# Side-chain preferences of a minibinder against the CWC22 MIF4G domain

An arginine projects from a helix of the target, offering both a charged tip and a long aliphatic stem to an approaching binder. Beside it lies a patch of leucines and isoleucines bordered by charged residues. This site belongs to the MIF4G domain of pre-mRNA-splicing factor CWC22 from Eremothecium gossypii, and the binder is a helical protein of 92 residues.

Target sequence: HNHIKSVLDRLDESRINESFQELLEVNVIRGRGILASEVVREERVVRQGAVLGALVELFEDYIPELGIMVSREALLLFLKSFRGGRTKYCYGLLALLCQLCNSDVMHEIGLLQLADLLLEVPRDRAVGMLCFMLGQAGAHLMNVCRTAHDQLLARLTDMLHDGKLSPTSSNRIQELLRLRRSN

Starting design: MLRELFKRVYPGELNEEELVEEVYKIVKEYNKNSDDLKRQIKSAEAVLNLLIAYVLEDWEKSGMSPEEVDRKAKELADLTARVVKKVIKKLQ

Co-folded model of the target and the binder:
């Protein structure tokens, strides 16, 4: 347990492979639950959610259950954090989930269904997170599920035309549309 | 689509065979252009992870204690593991 925490405390983008090797030195098969729980902690995902996702990807050939566990916990914690107003934690978890999707650790249906749930809540809260999700994973979604990607953009465009968004939310959608449709 | 499945899960007990059929349908729908078994399995896992997350969050929101949520989470995880195995068998 302390070794897993120590390795993750030193993790950064330039050390992913080193951290992976250090984790393999212990019995991570038995410790996979502990590793999954540590990966999704707030202080870690807020700082480096995408890096944590890249680390989890390296375990796919060794402990494929780890990706499943991390995805499940991240989804649950996202729902709880969104309800609790913990906005920074939400974005850290989205960064992790987007990386897991981009790496094919988590199937894109996970992000798409989360987007559907976000479309059910107050628009200004949801727009920032939807735009972040599409900014982080949009290229991947376009490659693996173009129709769903385009439908999400259409939904955001409809929200923009409704005129019920704050200026900040409207600007976020306009920026995203420029990025995803630039030629 | 998943919202309709979630409504059937809560507050009642899942019929495991019905869940297998519904997950199988979703897997086929999202992978109709591919016979990649790994991708099909991952879609089943993602659907069931969302189901678990939604149900557990709703139980906690309804006032269920964290200890009871943890216990039921293990039961739900065991159910979904069985469902994934049955879906894989139907895909082969």
């Amino acid at each position: 347990h302390n070794h897993i925490k120590s390795v993750l405390d030193r993790l950064d983008e330039s050390r992913i492979n080193e951290s992976f090797q250090e984790l393999l030195e212990v019995n991570v098969i038995r410790g996979r639950g502990i590793l999954a729980s540590e990966v999704v902690r707030e202080e870690r995902v807020v700082r480096q959610g995408a890096v944590l996702g890249a680390l989890v990807e390296l375990f796919e050939d060794y402990i494929p259950e780890l990706g499943i566990m991390v995805s499940r916990e991240a989804l649950l914690l996202f729902l709880k954090s969104f309800r609790g107003g913990r906005t920074k934690y939400c974005y850290g978890l989205l960064a992790l989930l987007c990386q897991l999707c981009n790496s094919d650790v988590m199937h894109e249906i996970g992000l798409l269904q989360l987007a559907d749930l976000l479309l059910e809540v107050p628009r200004d809260r949801a727009v920032g997170m939807l735009c972040f999700m599409l900014g982080q994973a949009g290229a991947h979604l376009m490659n693996v599920c173009r129709t769903a990607h385009d439908q999400l953009l259409a939904r955001l465009t409809d929200m923009l035309h409704d005129g019920k968004l704050s200026p900040t939310s409207s600007n976020r959608i306009q920026e995203l549309l420029r990025l995803r449709r630039s030629n | 689509m998943l919202r309709e499945l979630f409504k059937r899960v809560y507050p009642g007990e899942l019929n495991e065979e019905e869940l297998v059929e519904e997950v199988y349908k979703i897997v086929k729908e999202y992978n109709k252009n591919s016979d990649d078994l790994k991708r099909q399995i991952k879609s089943a896992e993602a659907v069931l992870n969302l189901l678990i997350a939604y149900v557990l969050e709703d139980w906690e929101k309804s006032g269920m204690s964290p200890e009871e949520v943890d216990r039921k989470a293990k039961e739900l995880a065991d159910l979904t593991a069985r469902v994934v195995k049955k879906v894989i068998k139907k895909l082969q």

All structures are modelled, and the effect of each mutation on binding is computed rather than measured. Each variant is made from, and compared with, the best design so far, initially the starting design. Mutations always refer to the binder.

## 1. R3K

R3, in binder helix 1, lies against target E120 and forms a salt bridge with it. With lysine here, the variant scores level with the starting design and is not retained. K3 keeps both interactions, suggesting that either cation serves.

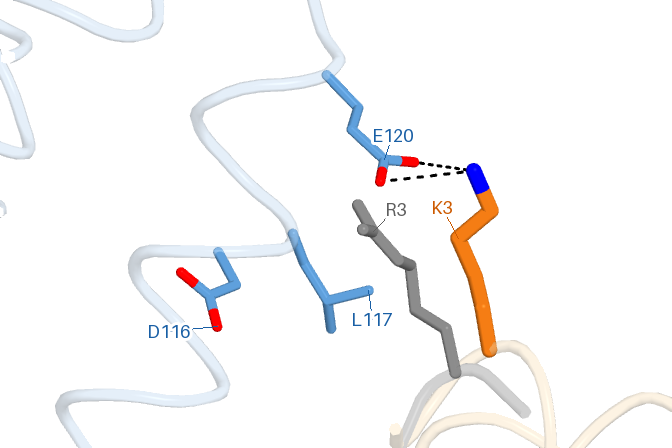
R3K near target D116, L117 and E120, with the old side chain in gray, the new one in orange and target residues in blue. Here and below, any dashes link polar atoms that lie close in one sampled model; the text goes by what most predictions agree on, which may be fewer bonds.

## 2. E60Q

Binder E60, in helix 3, pairs with target K80. Changing it to glutamine probably reduces predicted affinity, so glutamate stays. Q60 still touches and hydrogen-bonds to that lysine, but a neutral amide may not replace the attraction between opposite charges.

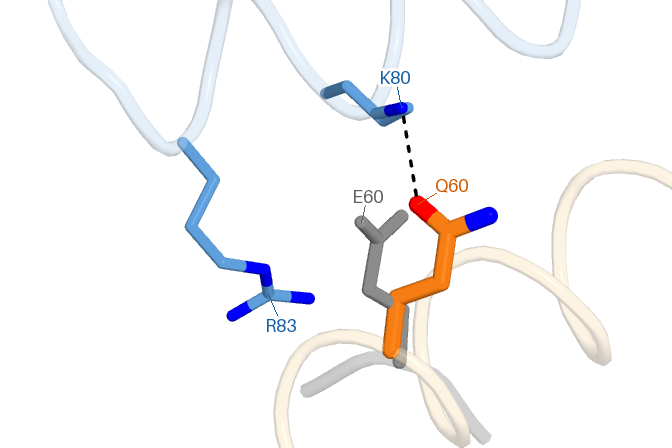
E60Q beside target K80 and R83.

## 3. N31T

N31, in binder helix 2, only grazes target H107. Threonine is expected to leave affinity essentially unchanged and is not adopted. T31 makes no lasting target contact, consistent with a peripheral position.

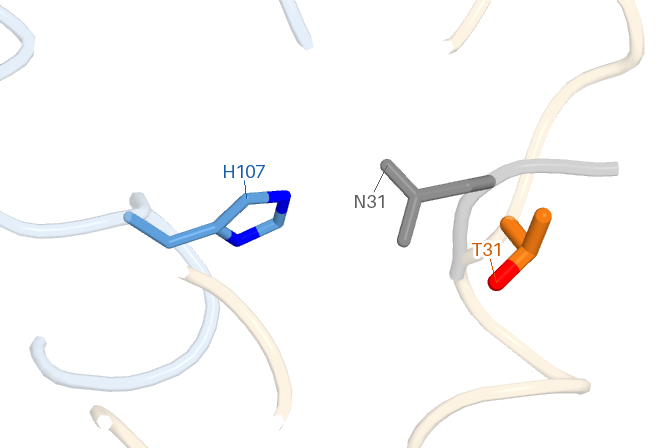
N31T with target H107.

## 4. L2E/L50T

Both binder leucines touch target Q113, and L50, in helix 3, also rests on target L75 and G110. The variant scores below the starting design, though with some doubt, and is set aside.

E2 meets target L112 and D116, forming a backbone hydrogen bond to the aspartate but bringing like charges together. T50 hydrogen-bonds to target Q113 and loses the other leucine contacts. Either repulsion or reduced nonpolar packing could be responsible.

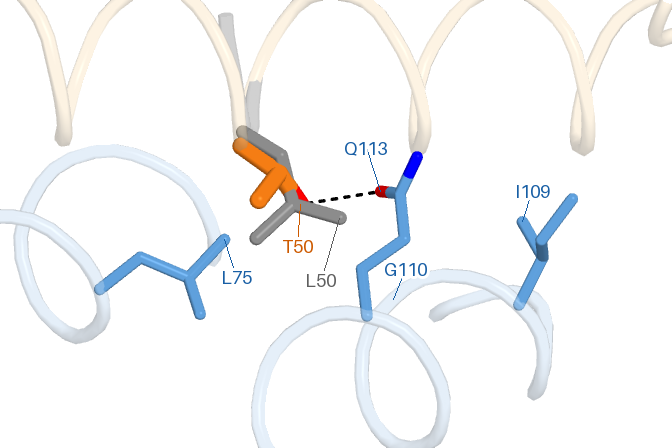
L50T among target L75, I109, G110 and Q113.

## 5. K42S

K42, in binder helix 3, forms a salt bridge with target E60, leans on target D104 and hydrogen-bonds to the backbone of target V105. Serine is expected to reduce affinity, and lysine is kept. S42 exchanges these interactions for a hydrogen bond to the backbone of target H107, apparently poor compensation for lysine's reach and charge.

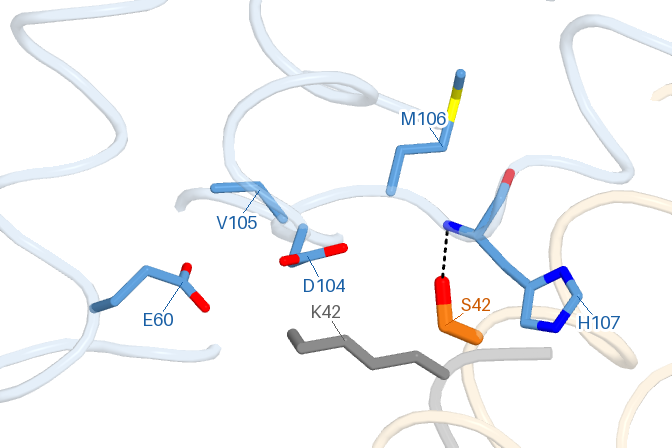
K42S with target E60 and residues D104 to H107.

## 6. E45G/N49Y

In binder helix 3, E45 rests against target I68, while N49 hydrogen-bonds to that residue's backbone and both touches and hydrogen-bonds to the projecting arginine, target R72. This pair of mutations scores far below the starting design.

G45 has no stable partner, and Y49 touches target I68 and R72 without the hydrogen bonds. Lost polar contacts, aromatic bulk and glycine's tendency to destabilize helices are all plausible causes that this variant cannot separate.

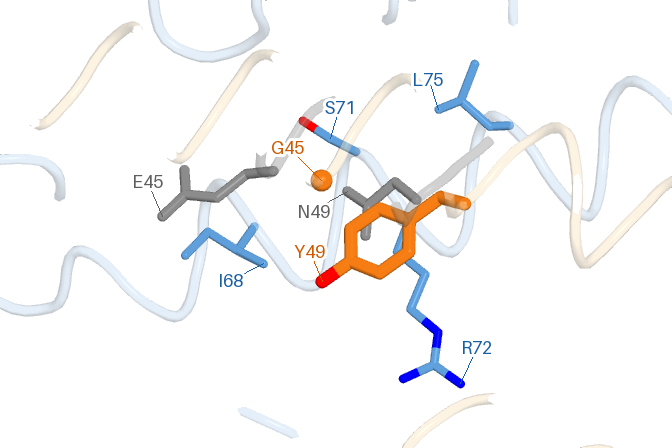
E45G/N49Y facing target I68, S71, R72 and L75.

## 7. L2A/K42S

Alanine replaces binder L2, which touches target Q113, and serine replaces the lysine that engages target E60, D104 and V105. Together they are expected to reduce affinity, and neither is kept.

A2 makes a backbone hydrogen bond to target Q113, and S42 again bonds to the backbone of target H107. Since K42S alone has a similar outcome, losing the lysine is probably explanation enough.

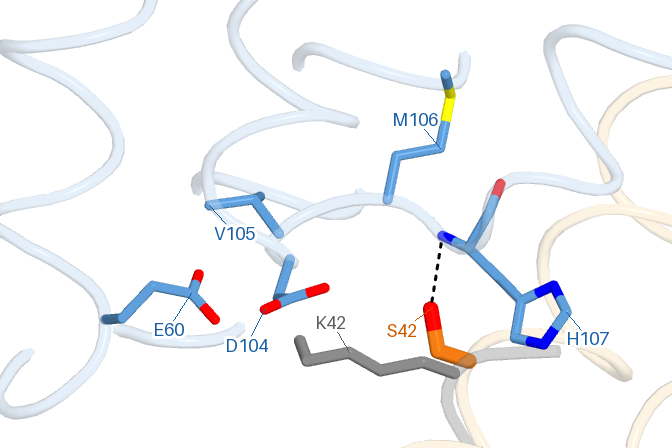
K42S alongside target E60, D104, V105 and H107.

## 8. K42F

Phenylalanine now takes the place of the lysine linking the binder to target E60, D104 and V105. The variant scores far below the starting design. F42 only lies against target H107. Like serine, it removes the charge, and the larger penalty may come from placing a bulky ring with no hydrogen-bonding groups beside a polar loop.

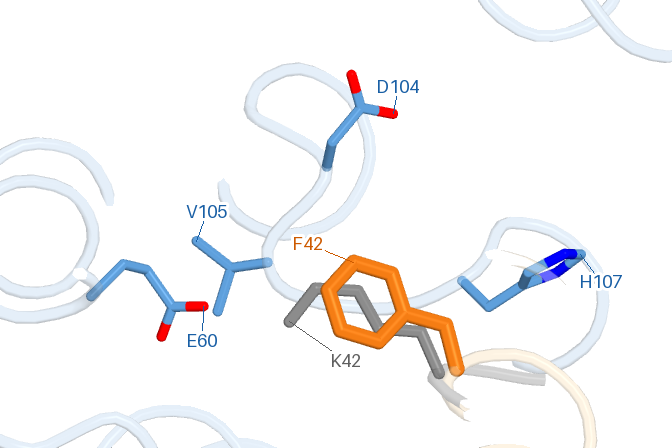
K42F with target E60, D104, V105 and H107.

## 9. Y30I/N49L

Y30, in binder helix 2, contacts target I109 and hydrogen-bonds to target Q113; binder N49 bonds to target R72 and the backbone of target I68. Making both aliphatic is expected to reduce affinity greatly, so the starting design stands.

The binder shifts on the surface. I30 merely brushes target H107 and I109, while L49 settles against target L75 and G110. The lost hydrogen bonds may have helped to position the binder, although neither mutation can be blamed individually.

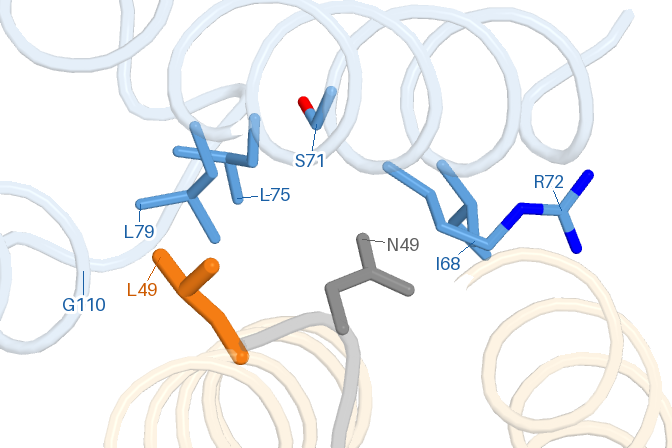
N49L amid target I68, R72, L75 and G110.

## 10. V84L

V84 lies in binder helix 4 and has no persistent contact with the target. The leucine variant scores above the starting design and becomes the best design so far. L84 does not engage the target either, so contacts do not explain the gain. Leucine's greater helix propensity, or better packing within the binder, might contribute.

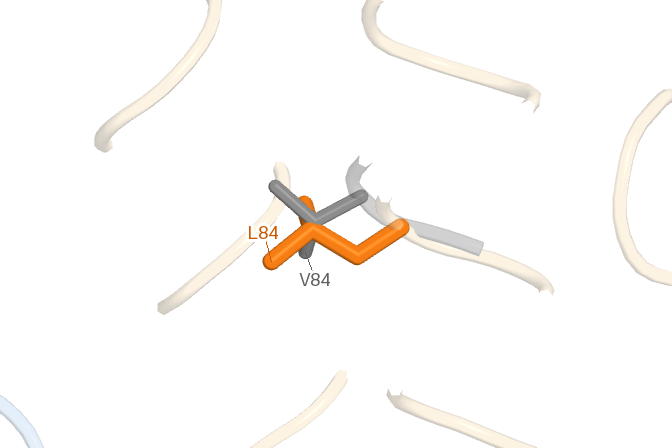
V84L, with no target residue near enough to be drawn.

## 11. E57D

E57, in binder helix 3, lies along target L79, K80 and R83, forming a salt bridge with the last. Shortening it to aspartate has little predicted effect, and the V84L design stands. D57 keeps the bridge and the contact with target L79, while binder E60 also pairs with target R83. Charge may matter more here than length.

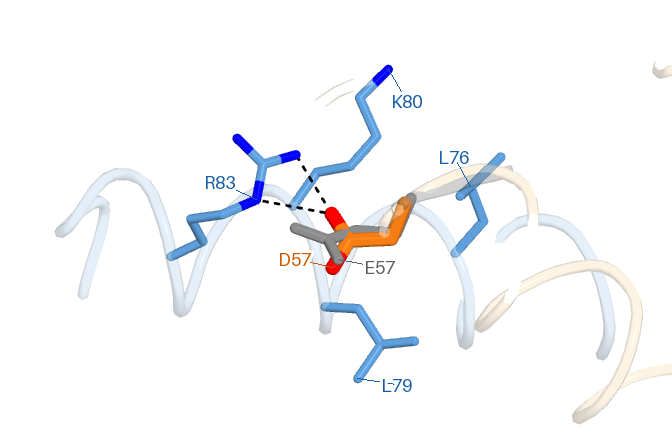
E57D near target L76, L79, K80 and R83.

## 12. R3Y

Tyrosine replaces the binder arginine paired with target E120. The variant scores about the same as the best design so far and is not carried forward. Y3 has no steady target partner, which suggests that this salt bridge contributes little.

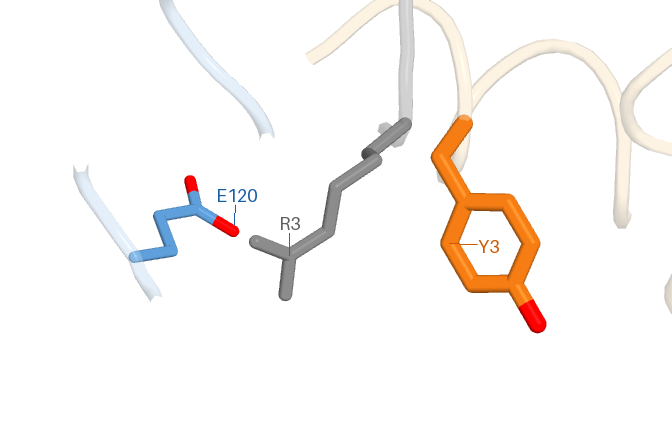
R3Y and target E120.

## 13. R39Y/N49K

R39, in binder helix 3, forms salt bridges with target D104 and E108, while binder N49 engages target I68 and R72. Mutated together, they yield a variant that scores far below the best design so far.

The binder cannot be placed reliably, so no new contacts can be described. On chemical grounds, Y39 would forfeit the salt bridges and K49 could repel target R72, but their separate effects are unknown.

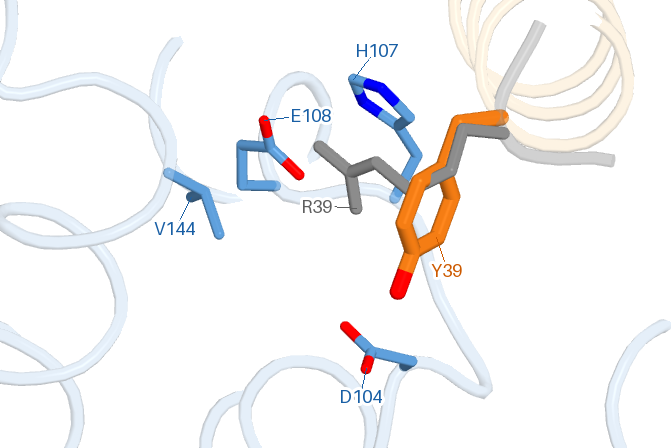
R39Y with target D104, H107, E108 and V144.

## 14. I52Y

I52, in binder helix 3, sits against target R72. Tyrosine at this position is expected to enhance affinity, and it joins V84L in the best design so far. Y52 contacts the same arginine, and binder K42 gains packing against target V105. An aromatic ring plausibly offers arginine a broader surface, perhaps with a cation–π interaction.

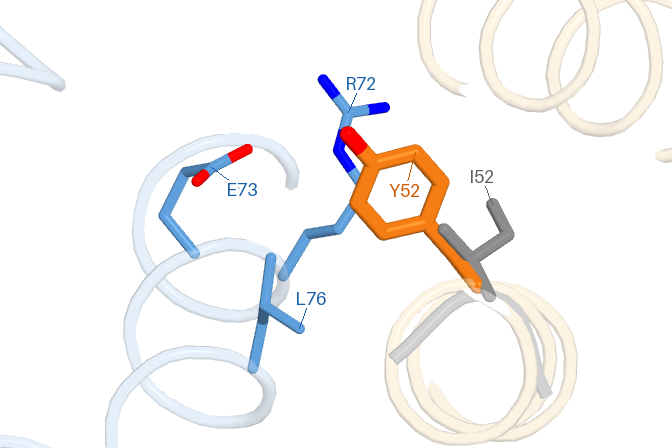
I52Y beside target R72, E73 and L76.

## 15. S43H/L56V

Along binder helix 3, S43 touches target H107 and L56 touches target L76. The variant scores above the I52Y/V84L design, and both mutations are carried forward.

H43 reaches target I109 as well as H107, while V56 preserves the contact with target L76. The histidine's wider coverage is a reasonable explanation, but neither mutation is tested alone, so the gain belongs to the pair.

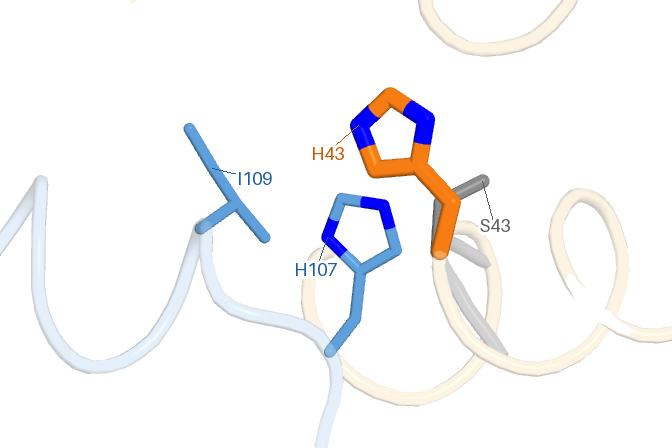
S43H next to target H107 and I109.

## 16. E57D

In this updated background, aspartate again replaces binder E57, which still contacts target L79, K80 and R83. Predicted affinity holds steady, and glutamate remains. As before, D57 touches target L79, and both it and binder E60 pair with target R83, which may offset the reduced packing.

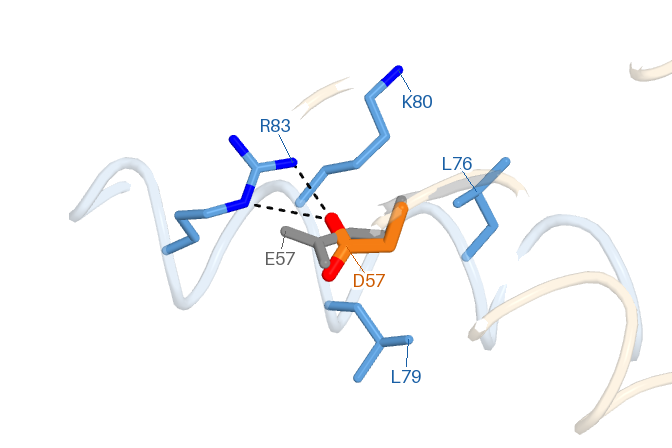
E57D facing target L76, L79, K80 and R83.

## 17. R3K

Binder R3, whose only target interaction is now its salt bridge with E120, is changed to lysine. The variant scores on a par with the best design so far and is not retained. K3 maintains the bridge, in keeping with the tolerance already seen here.

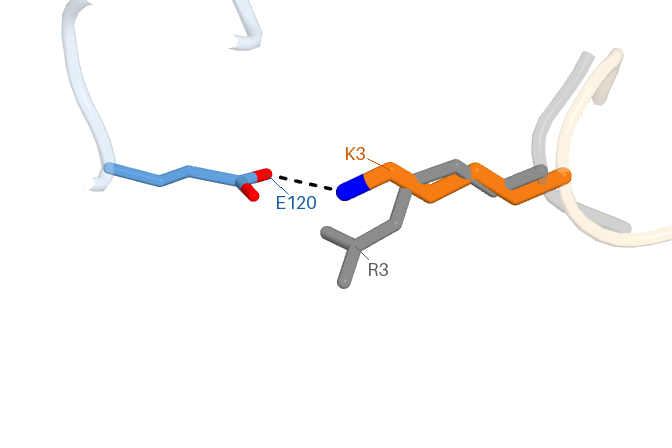
R3K opposite target E120.

## 18. R3K/E57D

This variant alters both the binder arginine paired with target E120 and the glutamate lying along target L79, K80 and R83. The combination is expected neither to enhance nor to reduce affinity appreciably, and it is not adopted. Both salt bridges survive, which fits the neutral outcome of each mutation alone.

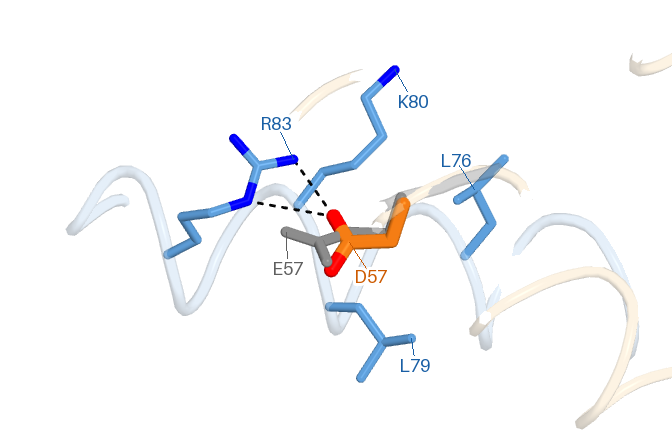
E57D with target L76, L79, K80 and R83.

## The resulting design and the preferences of the site

The best design overall carries S43H/I52Y/L56V/V84L. It scores far above the starting design, and its interface is predicted with confidence.

Final design: MLRELFKRVYPGELNEEELVEEVYKIVKEYNKNSDDLKRQIKHAEAVLNLLYAYVVEDWEKSGMSPEEVDRKAKELADLTARVLKKVIKKLQ

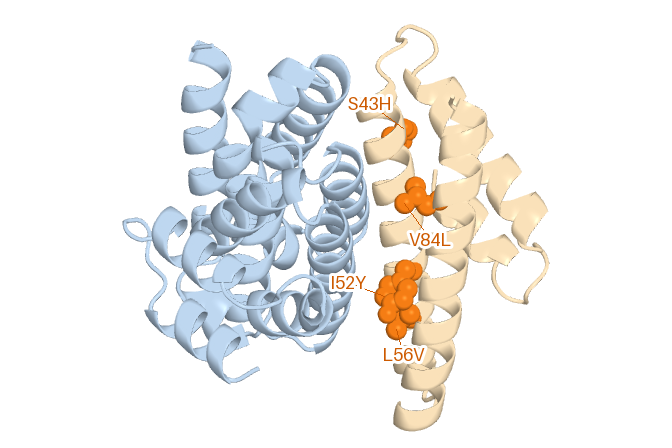
The final complex, with the target in pale blue, the binder in pale orange and the S43H/I52Y/L56V/V84L side chains as orange spheres.

The predictions favor an interface carried mainly by binder helix 3. Its L50, A53, Y54 and V56 cover the nonpolar patch formed by target L75, L76, L79, I109 and L117. Tyrosine is preferred to isoleucine at binder position 52, against target R72. Binder H43, over target H107 and I109, is favored together with V56, as is leucine at position 84, away from the interface.

Among the polar positions, the clearest preference is for a long, positive side chain at binder position 42, where lysine reaches target E60 and the neighboring loop backbone. Serine and especially phenylalanine are disfavored there. The small hydrogen-bonding amide of binder N49 also appears worth keeping: every variant replacing it scores far lower, although each carries a second mutation. Acidic residues at binder positions 57 and 60 complement target R83 and K80, with either glutamate or aspartate accepted at 57. Binder positions 3 and 31 tolerate the substitutions tried. More tentatively, the predictions argue against neutralizing binder E60, or making binder L2 and L50 polar together.